User: The target is an ABM domain-containing protein from Chloroflexota.

Target sequence: MFYAINGIKLKPGVREEFVRLLEANARGASNEPGCISFNVIQDNSNPDVLWFIEAYEQEKDFEDHQQTLHFKEWHPHFNRMIEEFIPNADVMGYPIYPPASGWSENT

Starting antibody Fv: VH: EVQLVESGGGLIQPGGSLRLSCAASGLTLRSSVMSWVRQAPGKGLEWVSVLLRNGNTHYAGSVKGRFTISRDNSKNTLYLQMNSLRAEDTAVYYCARLASFWSFLVWGQGTTVTVSS VL: DIQMTQSPSSLSASVGDRVTITCRASQSIYKYLNWYQQKPGKAPKLLIYAASKLESGVPSRFSGSGSGTDFTLTISSLQPEDFATYYCQQGYDTKNLTFGPGTKVDIK

Folding the sequences together gives this model.
């Protein structure tokens, strides 16, 4: 299981539009056989800061997600609406706990 | 080393029922999108059914209402319940794990179902 | 339903030849087209996904191209182990995944 975590800050005034467009990409991502989960969290201290928490079977599946139709339709809108990525907050990696077998929810 | 091993094939009369099993190792079925694909003798590949991670299912029109895909997460095993079998259901049945772009990445070696009088 | 066709239905070629197989979808499937190789008595093996992406462990003599409705699998220099049947498959209509009828490649 491979995790990608990043934060973004939205430009002023775009949050409602961003969330509407995000829902289409999130549904597309959630339907990918290689995507385990796709979560977006609004930061409690700043409503214009959003955190993406994505899980994939393998790192390859994360790379392949970026080549999907729903990602390519989404990504230009993402780019025009974000002010910046939250600096030094990007994380990509593999879970340590529970062990890999425990991520199946059967253990 | 990911492996899928099908079993439960055999000879059955028309109208009969049969349950195929697919035992998985090296992968967790709970988090996988799984499918059955069949191949009649001398014919091409035919998709049969898919089981999504959330439990939703889809079926080919030729088997809808007769076949049921399911899994047992505690046994890491996928099933295909086949009812009201017909001669045209005669095939090798493969289980497979789906990957990016809905490709069939991991295949079992198949189990043979023969529906004959 | 999305219908998939392949051309030719069969072909014969010599070792070292460039082989081209085409696949056509009845409607746009964008790049959701996958290619498989199947040898007699064996399960299919994924070669190409997303029209042009080579699966890990597949020899580089295999390549794929196309988008929309028309797709091509190319073997740049046919090898003896490439004697097989090749199938395309669409992954766009996820409620009815469909395969092409197959193209048999015989070594001349």
């Amino acid at each position: 299981m491979f995790y990608a975590i990043n934060g973004i800050k939205l430009k002023p005034g775009v949050r409602e539009e961003f969330v509407r467009l995000l829902e289409a990409n999130a549904r597309g991502a959630s339907n990918e056989p290689g995507c385990i989960s796709f979560n977006v969290i609004q930061d409690n201290s700043n409503p214009d800061v959003l955190w993406f928490i994505e899980a994939y079977e393998q790192e390859k599946d994360f790379e392949d997600h970026q080549q999907t139709l729903h990602f390519k339709e989404w990504h230009p809108h993402f780019n025009r609406m974000i002010e910046e990525f939250i600096p030094n907050a990007d994380v990509m990696g593999y879970p340590i706990y529970p062990p890999a077998s425990g991520w199946s929810e059967n253990t | 080393e990911v492996q899928l091993v099908e079993s439960g094939g055999g000879l059955i009369q028309p109208g009969g029922s049969l349950r195929l099993s697919c035992a998985a190792s090296g992968l967790t079925l709970r988090s996988s999108v799984m499918s059955w694909v069949r191949q009649a003798p001398g014919k091409g590949l035919e998709w049969v059914s898919v089981l999504l991670r959330n439990g939703n299912t889809h079926y080919a029109g030729s088997v809808k209402g007769r076949f049921t895909i399911s899994r047992d997460n505690s046994k890491n095993t996928l099933y295909l319940q086949m009812n009201s079998l017909r001669a045209e259901d005669t095939a090798v049945y493969y289980c497979a794990r789906l990957a990016s772009f809905w490709s069939f990445l991991v295949w079992g070696q198949g189990t043979t179902v023969t529906v004959s009088s | 339903d999305i219908q998939m066709t392949q051309s030719p239905s069969s072909l014969s070629a010599s070792v070292g030849d460039r082989v081209t197989i085409t696949c056509r979808a009845s409607q746009s499937i964008y790049k959701y087209l996958n290619w498989y190789q199947q040898k007699p008595g064996k399960a299919p093996k994924l070669l190409i996904y997303a029209a042009s992406k080579l699966e890990s462990g597949v020899p580089s003599r295999f390549s794929g191209s196309g988008s929309g409705t028309d797709f091509t699998l190319t073997i740049s220099s046919l090898q003896p182990e490439d004697f097989a049947t090749y199938y395309c498959q669409q992954g766009y209509d996820t409620k009815n995944l469909t395969f092409g009828p197959g193209t048999k490649v015989d070594i001349k």

Model: All structures and effects on binding here are a prediction model's presumably reasonable guesses, not measurements.

User: Numbering sequentially along the heavy chain (HC) and light chain (LC), what happens on changing HC arginine 30 to phenylalanine and HC valine 33 to alanine?

Model: Predicted binding is much weaker. In the starting design, HC Arg30 hydrogen-bonds to the backbone of target Ser104, and HC Val33 rests against target Pro33. The variant cannot be placed reliably, so neither edit can be singled out. The starting design remains the current lead.

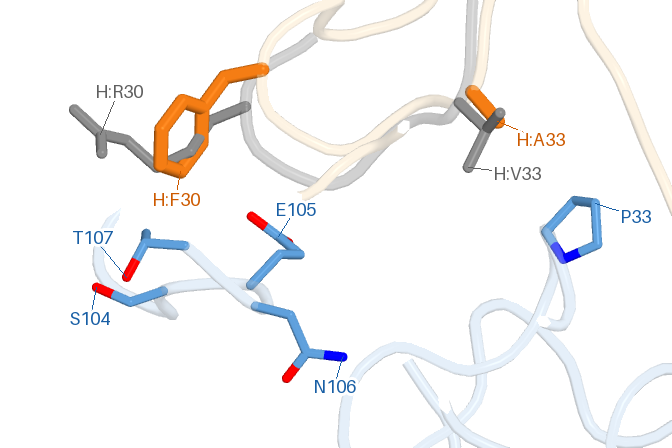
HC arginine 30 to phenylalanine and valine 33 to alanine near target Pro33 and Ser104, with old side chains gray, new ones orange and target residues blue. Throughout, dashed lines are the polar contacts of just the one model drawn; some don't hold up in repeat predictions, and the text doesn't count them.

User: What about HC serine 31 to glutamine?

Model: Computed binding is about the same, and the edit is not kept. HC Ser31 only grazes target Ile36 and Glu57. The longer glutamine reaches the backbone of target Trp103 with a hydrogen bond, but this brings no evident benefit.

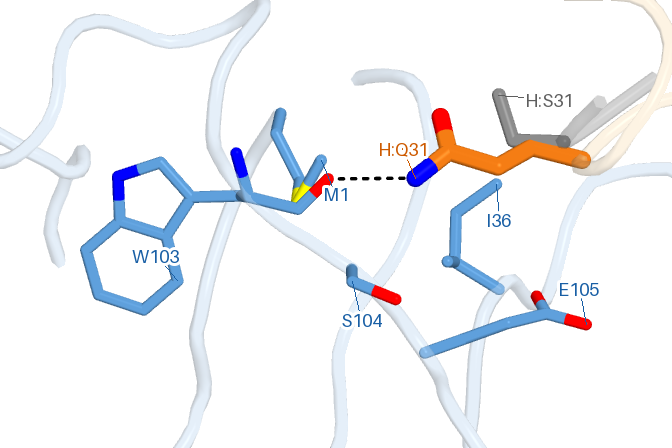
HC serine 31 to glutamine, with target Ile36, Trp103 and Glu105.

User: And HC serine 100 to arginine with LC tyrosine 92 to tryptophan?

Model: This pair is expected to reduce affinity greatly. HC Ser100 hydrogen-bonds to target Asp61 and Asp64, while LC Tyr92 just brushes target Leu69. The variant has no dependable modelled position. Arginine may be too bulky here despite its complementary charge, but the tryptophan could also be responsible.

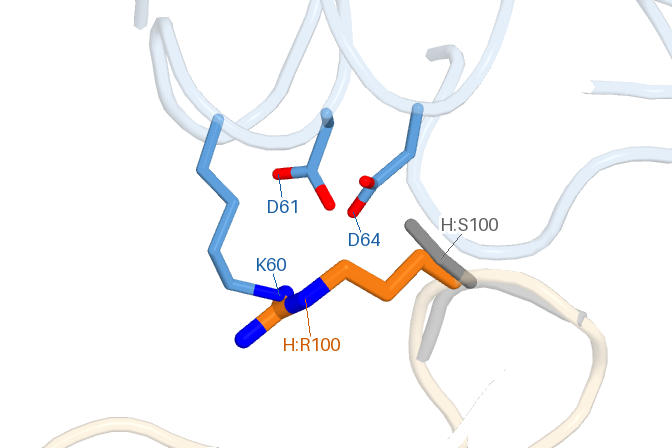
HC serine 100 to arginine, overlaid on the earlier pose beside target Lys60, Asp61 and Asp64.

User: What does HC leucine 29 to serine do?

Model: It is expected to enhance affinity, and this variant becomes the current lead. HC Leu29 has no stable contact with the target, whereas serine sits against target Ile36 and hydrogen-bonds to Glu105. Target Glu57 also gains a hydrogen bond from HC Ser32 and a salt bridge from HC Arg53. A small polar residue seems to let the loop settle against this acidic patch.

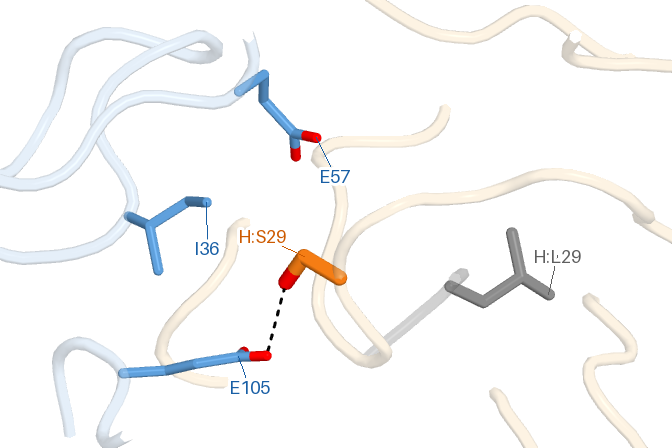
HC leucine 29 to serine near target Ile36, Glu57 and Glu105, with the earlier binder overlaid on the variant's pose.

User: How does HC arginine 30 to lysine fare?

Model: It is predicted to be tolerated, with no real change, so the current lead keeps arginine. Both residues hydrogen-bond to target Glu105 through their own backbone, a contact that needs no particular side chain.

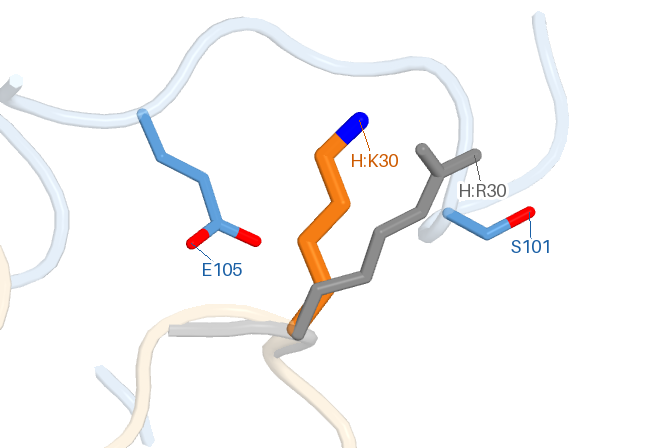
HC arginine 30 to lysine, with target Ser101 and Glu105.

User: Suppose the step is HC threonine 28 to asparagine plus HC valine 33 to isoleucine?

Model: Computed binding goes down sharply. HC Thr28 hydrogen-bonds to target Glu57, while asparagine lies against target Ser104 instead. HC Ile33 meets target Pro33 as valine does. Elsewhere, HC Ser32 and Arg53 both lose their bonds to target Glu57, and Arg53 leaves target Ile36. Disruption of this network is a plausible cause, though either edit could trigger it.

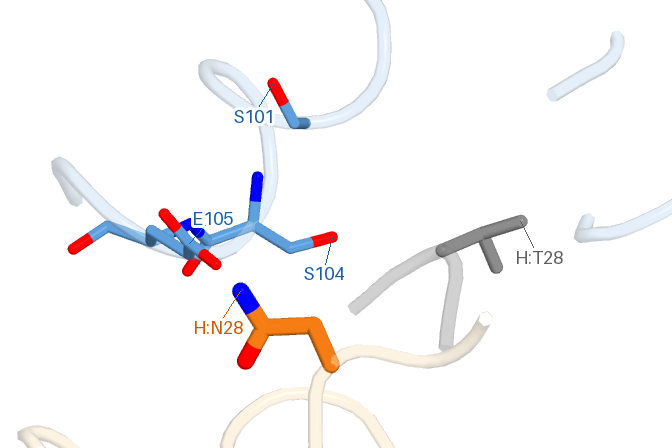
HC threonine 28 to asparagine near target Ser101, Ser104 and Glu105, with the earlier binder overlaid on the variant's pose.

User: What comes of HC leucine 98 to proline with LC threonine 94 to aspartate?

Model: Predicted binding is stronger, and both edits join the current lead. HC Pro98 keeps leucine's contact with target Pro33. LC Asp94 hydrogen-bonds to target Asn31, where threonine has no lasting contact, and LC Tyr49 now leans on target Lys60. Proline may stiffen its loop while aspartate adds a polar anchor, but their contributions cannot be separated.

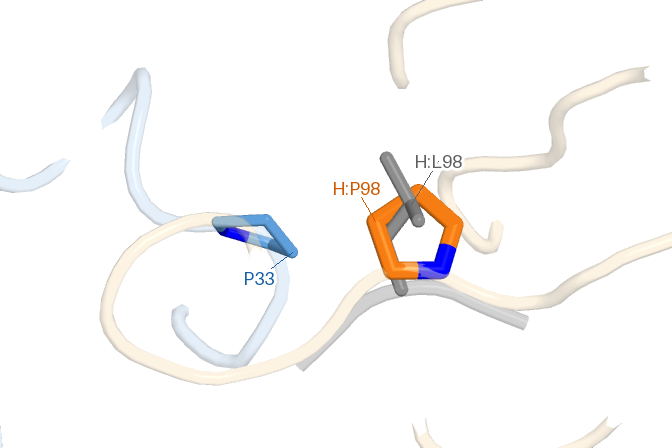
HC leucine 98 to proline, beside target Pro33.

User: On this background, what is the effect of HC arginine 30 to lysine?

Model: Predicted binding is essentially unchanged, and arginine stays. The backbone hydrogen bond to target Glu105 again persists with either residue, and the positive charge is conserved.

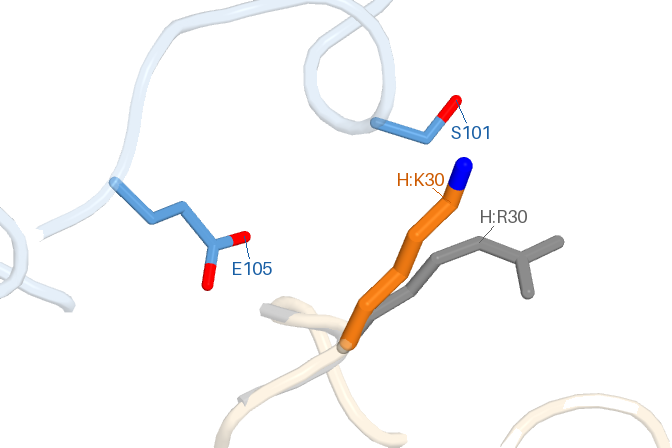
HC arginine 30 to lysine, shown near target Ser101 and Glu105.

User: How about HC arginine 53 to lysine and HC proline 98 to isoleucine?

Model: The variant is inferior by the score. HC Arg53 hydrogen-bonds to the backbone of target Pro33 and Cys35, lies against Cys35 and Ile36, and forms a salt bridge with Glu57. Lysine retains only the Cys35 hydrogen bond and adds contact with target Asn31, perhaps because one amino group cannot bridge as many partners as a guanidinium. HC Ile98 still touches target Pro33, but HC Thr28 loses target Glu57 and LC Tyr49 loses target Lys60. Both edits may contribute.

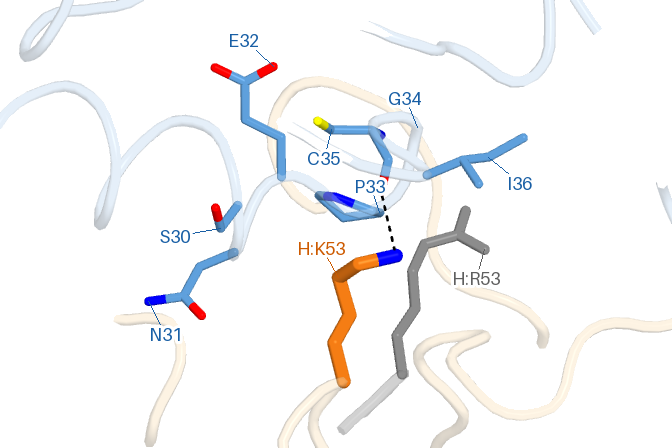
HC arginine 53 to lysine, with target Asn31, Pro33, Cys35 and Ile36.

User: And HC arginine 30 to lysine together with HC leucine 52 to lysine?

Model: Computed binding goes up, and the current lead takes both edits. HC Lys52 hydrogen-bonds to target Asn31, whereas leucine has no consistent partner, and HC Trp102 now touches Asn31 too. HC Lys30 keeps its bond to target Glu105 and also rests on Ser101, hydrogen-bonding to its backbone. Since Lys30 alone changes little, the long, polar Lys52 probably makes the difference, by itself or in concert with Lys30.

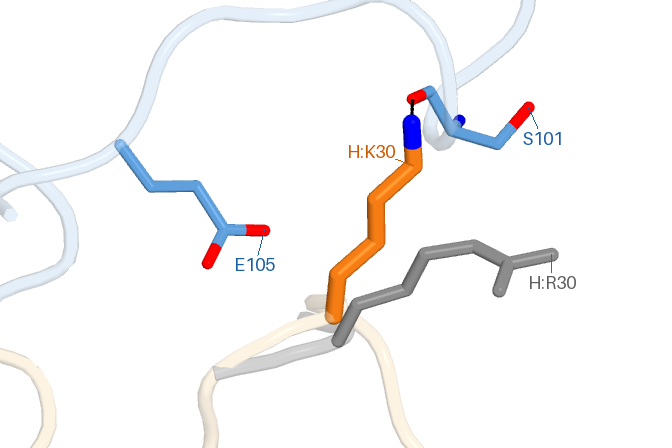
HC arginine 30 to lysine, alongside target Ser101 and Glu105.

User: What follows from LC tyrosine 30 to serine and LC tyrosine 32 to phenylalanine?

Model: The pair is predicted to be severely damaging. Both tyrosines press against target Leu69, and LC Tyr32 also hydrogen-bonds to its backbone. Serine scarcely reaches that leucine, and phenylalanine, lacking the hydroxyl, holds no stable contact. The salt bridge from LC Glu55 to target Lys60 also goes. A hydrogen bond gained between HC Ser29 and target Glu105 apparently cannot compensate.

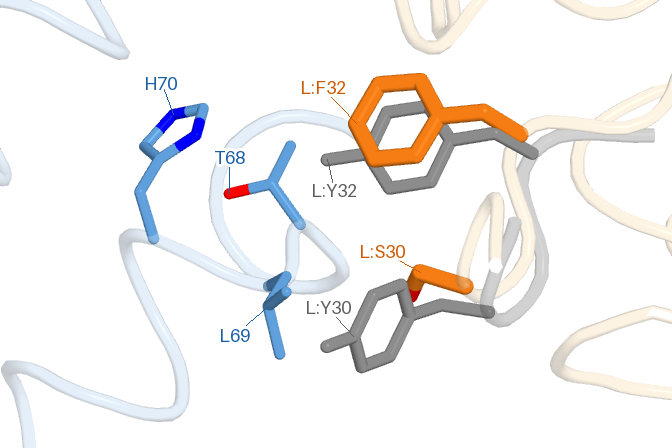
LC tyrosine 30 to serine and tyrosine 32 to phenylalanine, with target Thr68, Leu69 and His70.

User: What about HC alanine 99 to methionine with LC aspartate 94 to leucine?

Model: This step is expected to reduce affinity. HC Ala99 skims target Pro33, and methionine adds only glancing contacts with Gly34, Glu57 and Asp61. LC Leu94 cannot make aspartate's hydrogen bond to target Asn31. HC Trp102 trades its packing against Asn31 for a bond to that residue's backbone, and HC Ser29 gains one to target Glu105. Losing the aspartate may explain the decline, although methionine's effect is not isolated.

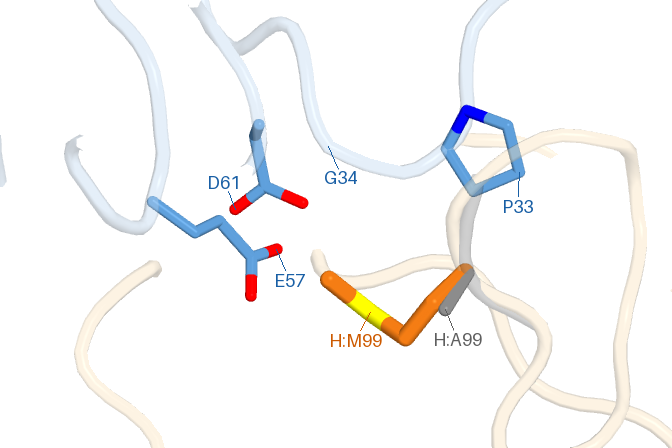
HC alanine 99 to methionine, with target Pro33, Gly34, Glu57 and Asp61.

User: How do LC tyrosine 30 to arginine and LC tyrosine 49 to histidine compare with the current lead?

Model: Predicted binding is far weaker. LC Arg30 hardly touches target Leu69, and LC Tyr32 loses its packing there as well. LC His49 preserves tyrosine's contacts with target Asp64, including the hydrogen bond, but not the one with Lys60. Both edits seem to thin the aromatic cover over the target's helical residues.

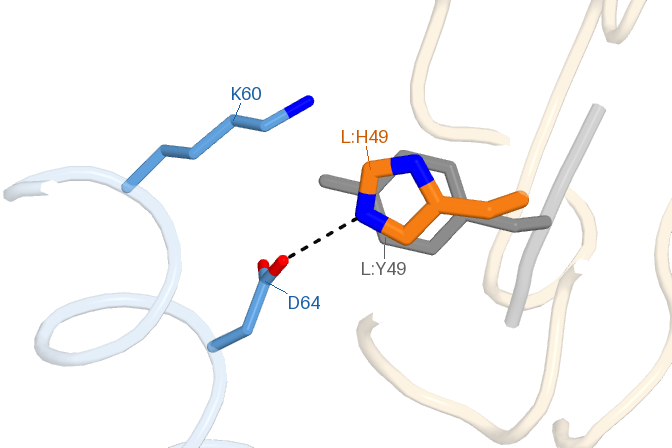
LC tyrosine 49 to histidine, beside target Lys60 and Asp64.

User: And HC valine 33 to threonine with HC arginine 53 to proline?

Model: Computed binding goes down steeply. The more polar HC Thr33 only brushes target Pro33. HC Pro53 cannot donate hydrogen bonds, and it loses all of arginine's contacts with the target: the backbone of Pro33 and Cys35, the packing against Ile36, and the salt bridges to Glu57 and Glu105. The antibody also shifts position, plausibly because this anchor is gone, though threonine may contribute.

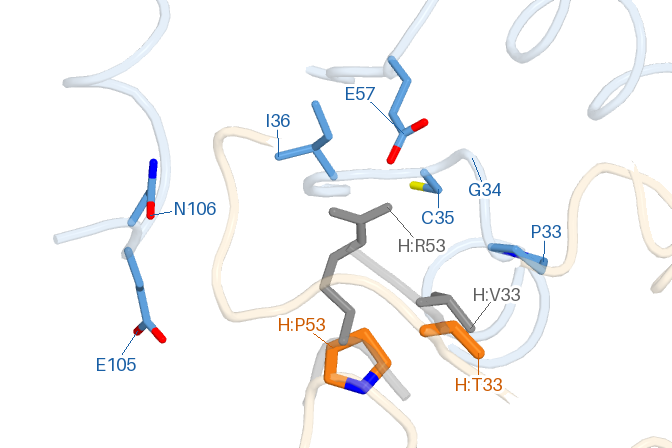
HC valine 33 to threonine and arginine 53 to proline, with target Pro33, Cys35, Ile36, Glu57 and Glu105.

User: What happens with HC serine 29 to leucine and HC proline 98 to leucine?

Model: Restoring these starting residues is expected to reduce affinity markedly. HC Leu29 gives up serine's contact with target Ile36. HC Leu98 still meets target Pro33, but LC Tyr49 parts from target Lys60. The contact changes look modest for so large a drop, so loop shape may also matter.

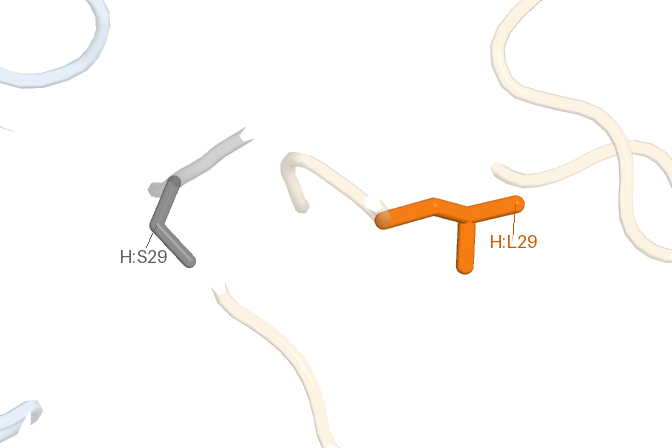
HC serine 29 to leucine, with the earlier binder overlaid on the variant's pose and no target residue near enough to draw.

User: What does LC tyrosine 30 to methionine do alone?

Model: Predicted binding is weaker. Both side chains lie against target Leu69, so the contacts do not explain the difference. A flat, rigid ring may simply cover leucine better than a flexible chain does.

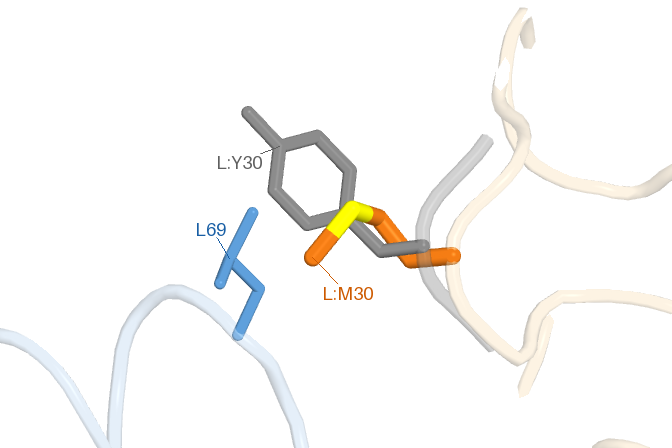
LC tyrosine 30 to methionine, beside target Leu69.

User: How about HC valine 33 to proline and HC tryptophan 102 to phenylalanine?

Model: Together they are predicted to be damaging. Both new residues still touch target Pro33, but the smaller HC Phe102 lacks tryptophan's contact with target Asn31, and LC Tyr49 loses target Lys60. The cause could be the reduced ring area, proline's constraint on the antibody backbone, or both.

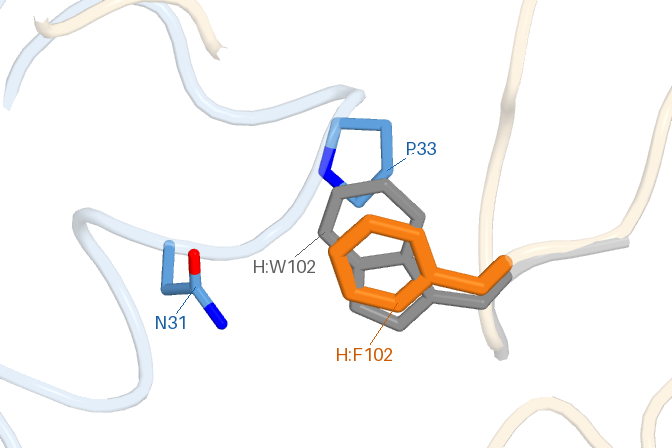
HC tryptophan 102 to phenylalanine, with target Asn31 and Pro33.

User: And HC threonine 28 to isoleucine with HC phenylalanine 101 to glutamate?

Model: By the score, this variant is far inferior. In the current lead, HC Thr28 makes only faint contacts, while HC Phe101 rests on target Gln67 and Thr68. No trustworthy arrangement emerges for the variant, so any explanation is tentative. Glutamate removes a ring and could put negative charge near target Asp64, but isoleucine may matter too.

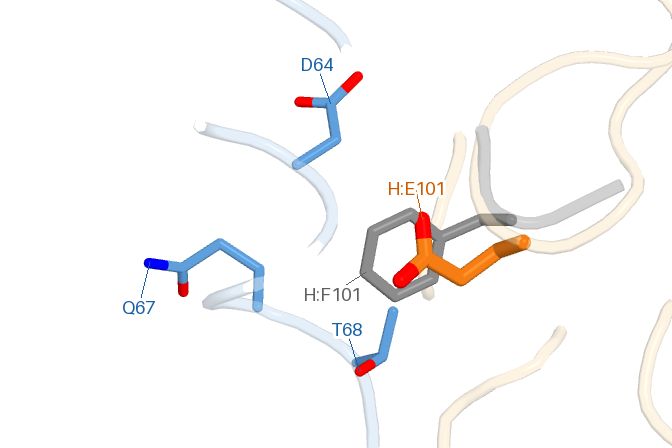
HC phenylalanine 101 to glutamate, with target Asp64, Gln67 and Thr68.

User: Which design is best overall, and what does this target want from a binder?

Model: The best is the current lead, whose predicted binding is much stronger than the starting design's and whose interface is modelled with confidence. It carries HC leucine 29 to serine, arginine 30 to lysine, leucine 52 to lysine and leucine 98 to proline, plus LC threonine 94 to aspartate.

Final sequence: VH: EVQLVESGGGLIQPGGSLRLSCAASGLTSKSSVMSWVRQAPGKGLEWVSVLKRNGNTHYAGSVKGRFTISRDNSKNTLYLQMNSLRAEDTAVYYCARPASFWSFLVWGQGTTVTVSS VL: DIQMTQSPSSLSASVGDRVTITCRASQSIYKYLNWYQQKPGKAPKLLIYAASKLESGVPSRFSGSGSGTDFTLTISSLQPEDFATYYCQQGYDDKNLTFGPGTKVDIK

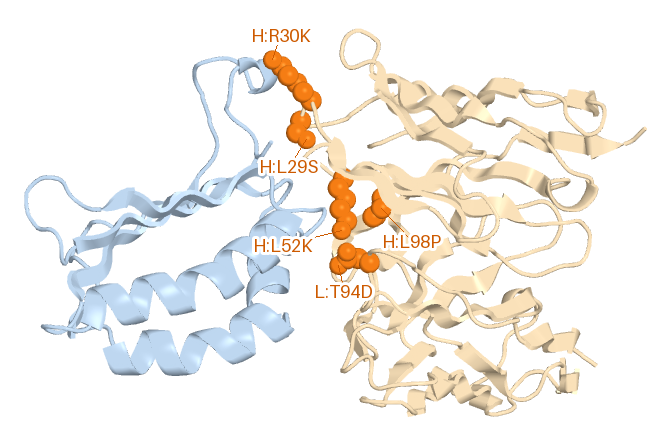
The whole final complex, with the target pale blue, the binder pale orange and side chains that differ from the start as orange spheres.

The predictions favor nonpolar side chains around target Pro33, supplied by HC Val33, Pro98 and Trp102, with hydrogen-bonding partners for nearby target Asn31 at HC Lys52 and LC Asp94. They favor a small residue, HC Ser29, beside target Ile36, and arginine at HC 53 to bridge the target's backbone and its acidic Glu57 and Glu105. HC Arg97 also pairs with Glu57, while HC 30 accepts either arginine or lysine.

Along the target's helical residues, the preference is largely aromatic: LC Tyr30 and Tyr32 on Leu69, LC Tyr49 on Lys60 and Asp64, and HC Phe101 on Gln67 and neighboring Thr68. The compact HC Ser100 supplies hydrogen bonds to target Asp61 and Asp64.

The clearest things to avoid are leucine at HC 29 and giving up the tyrosine at LC 30. The predictions also discourage replacing the other contacting aromatics, HC Val33 or HC Arg53, enlarging HC Ser100, or making LC 94 nonpolar, although those warnings rest on paired edits.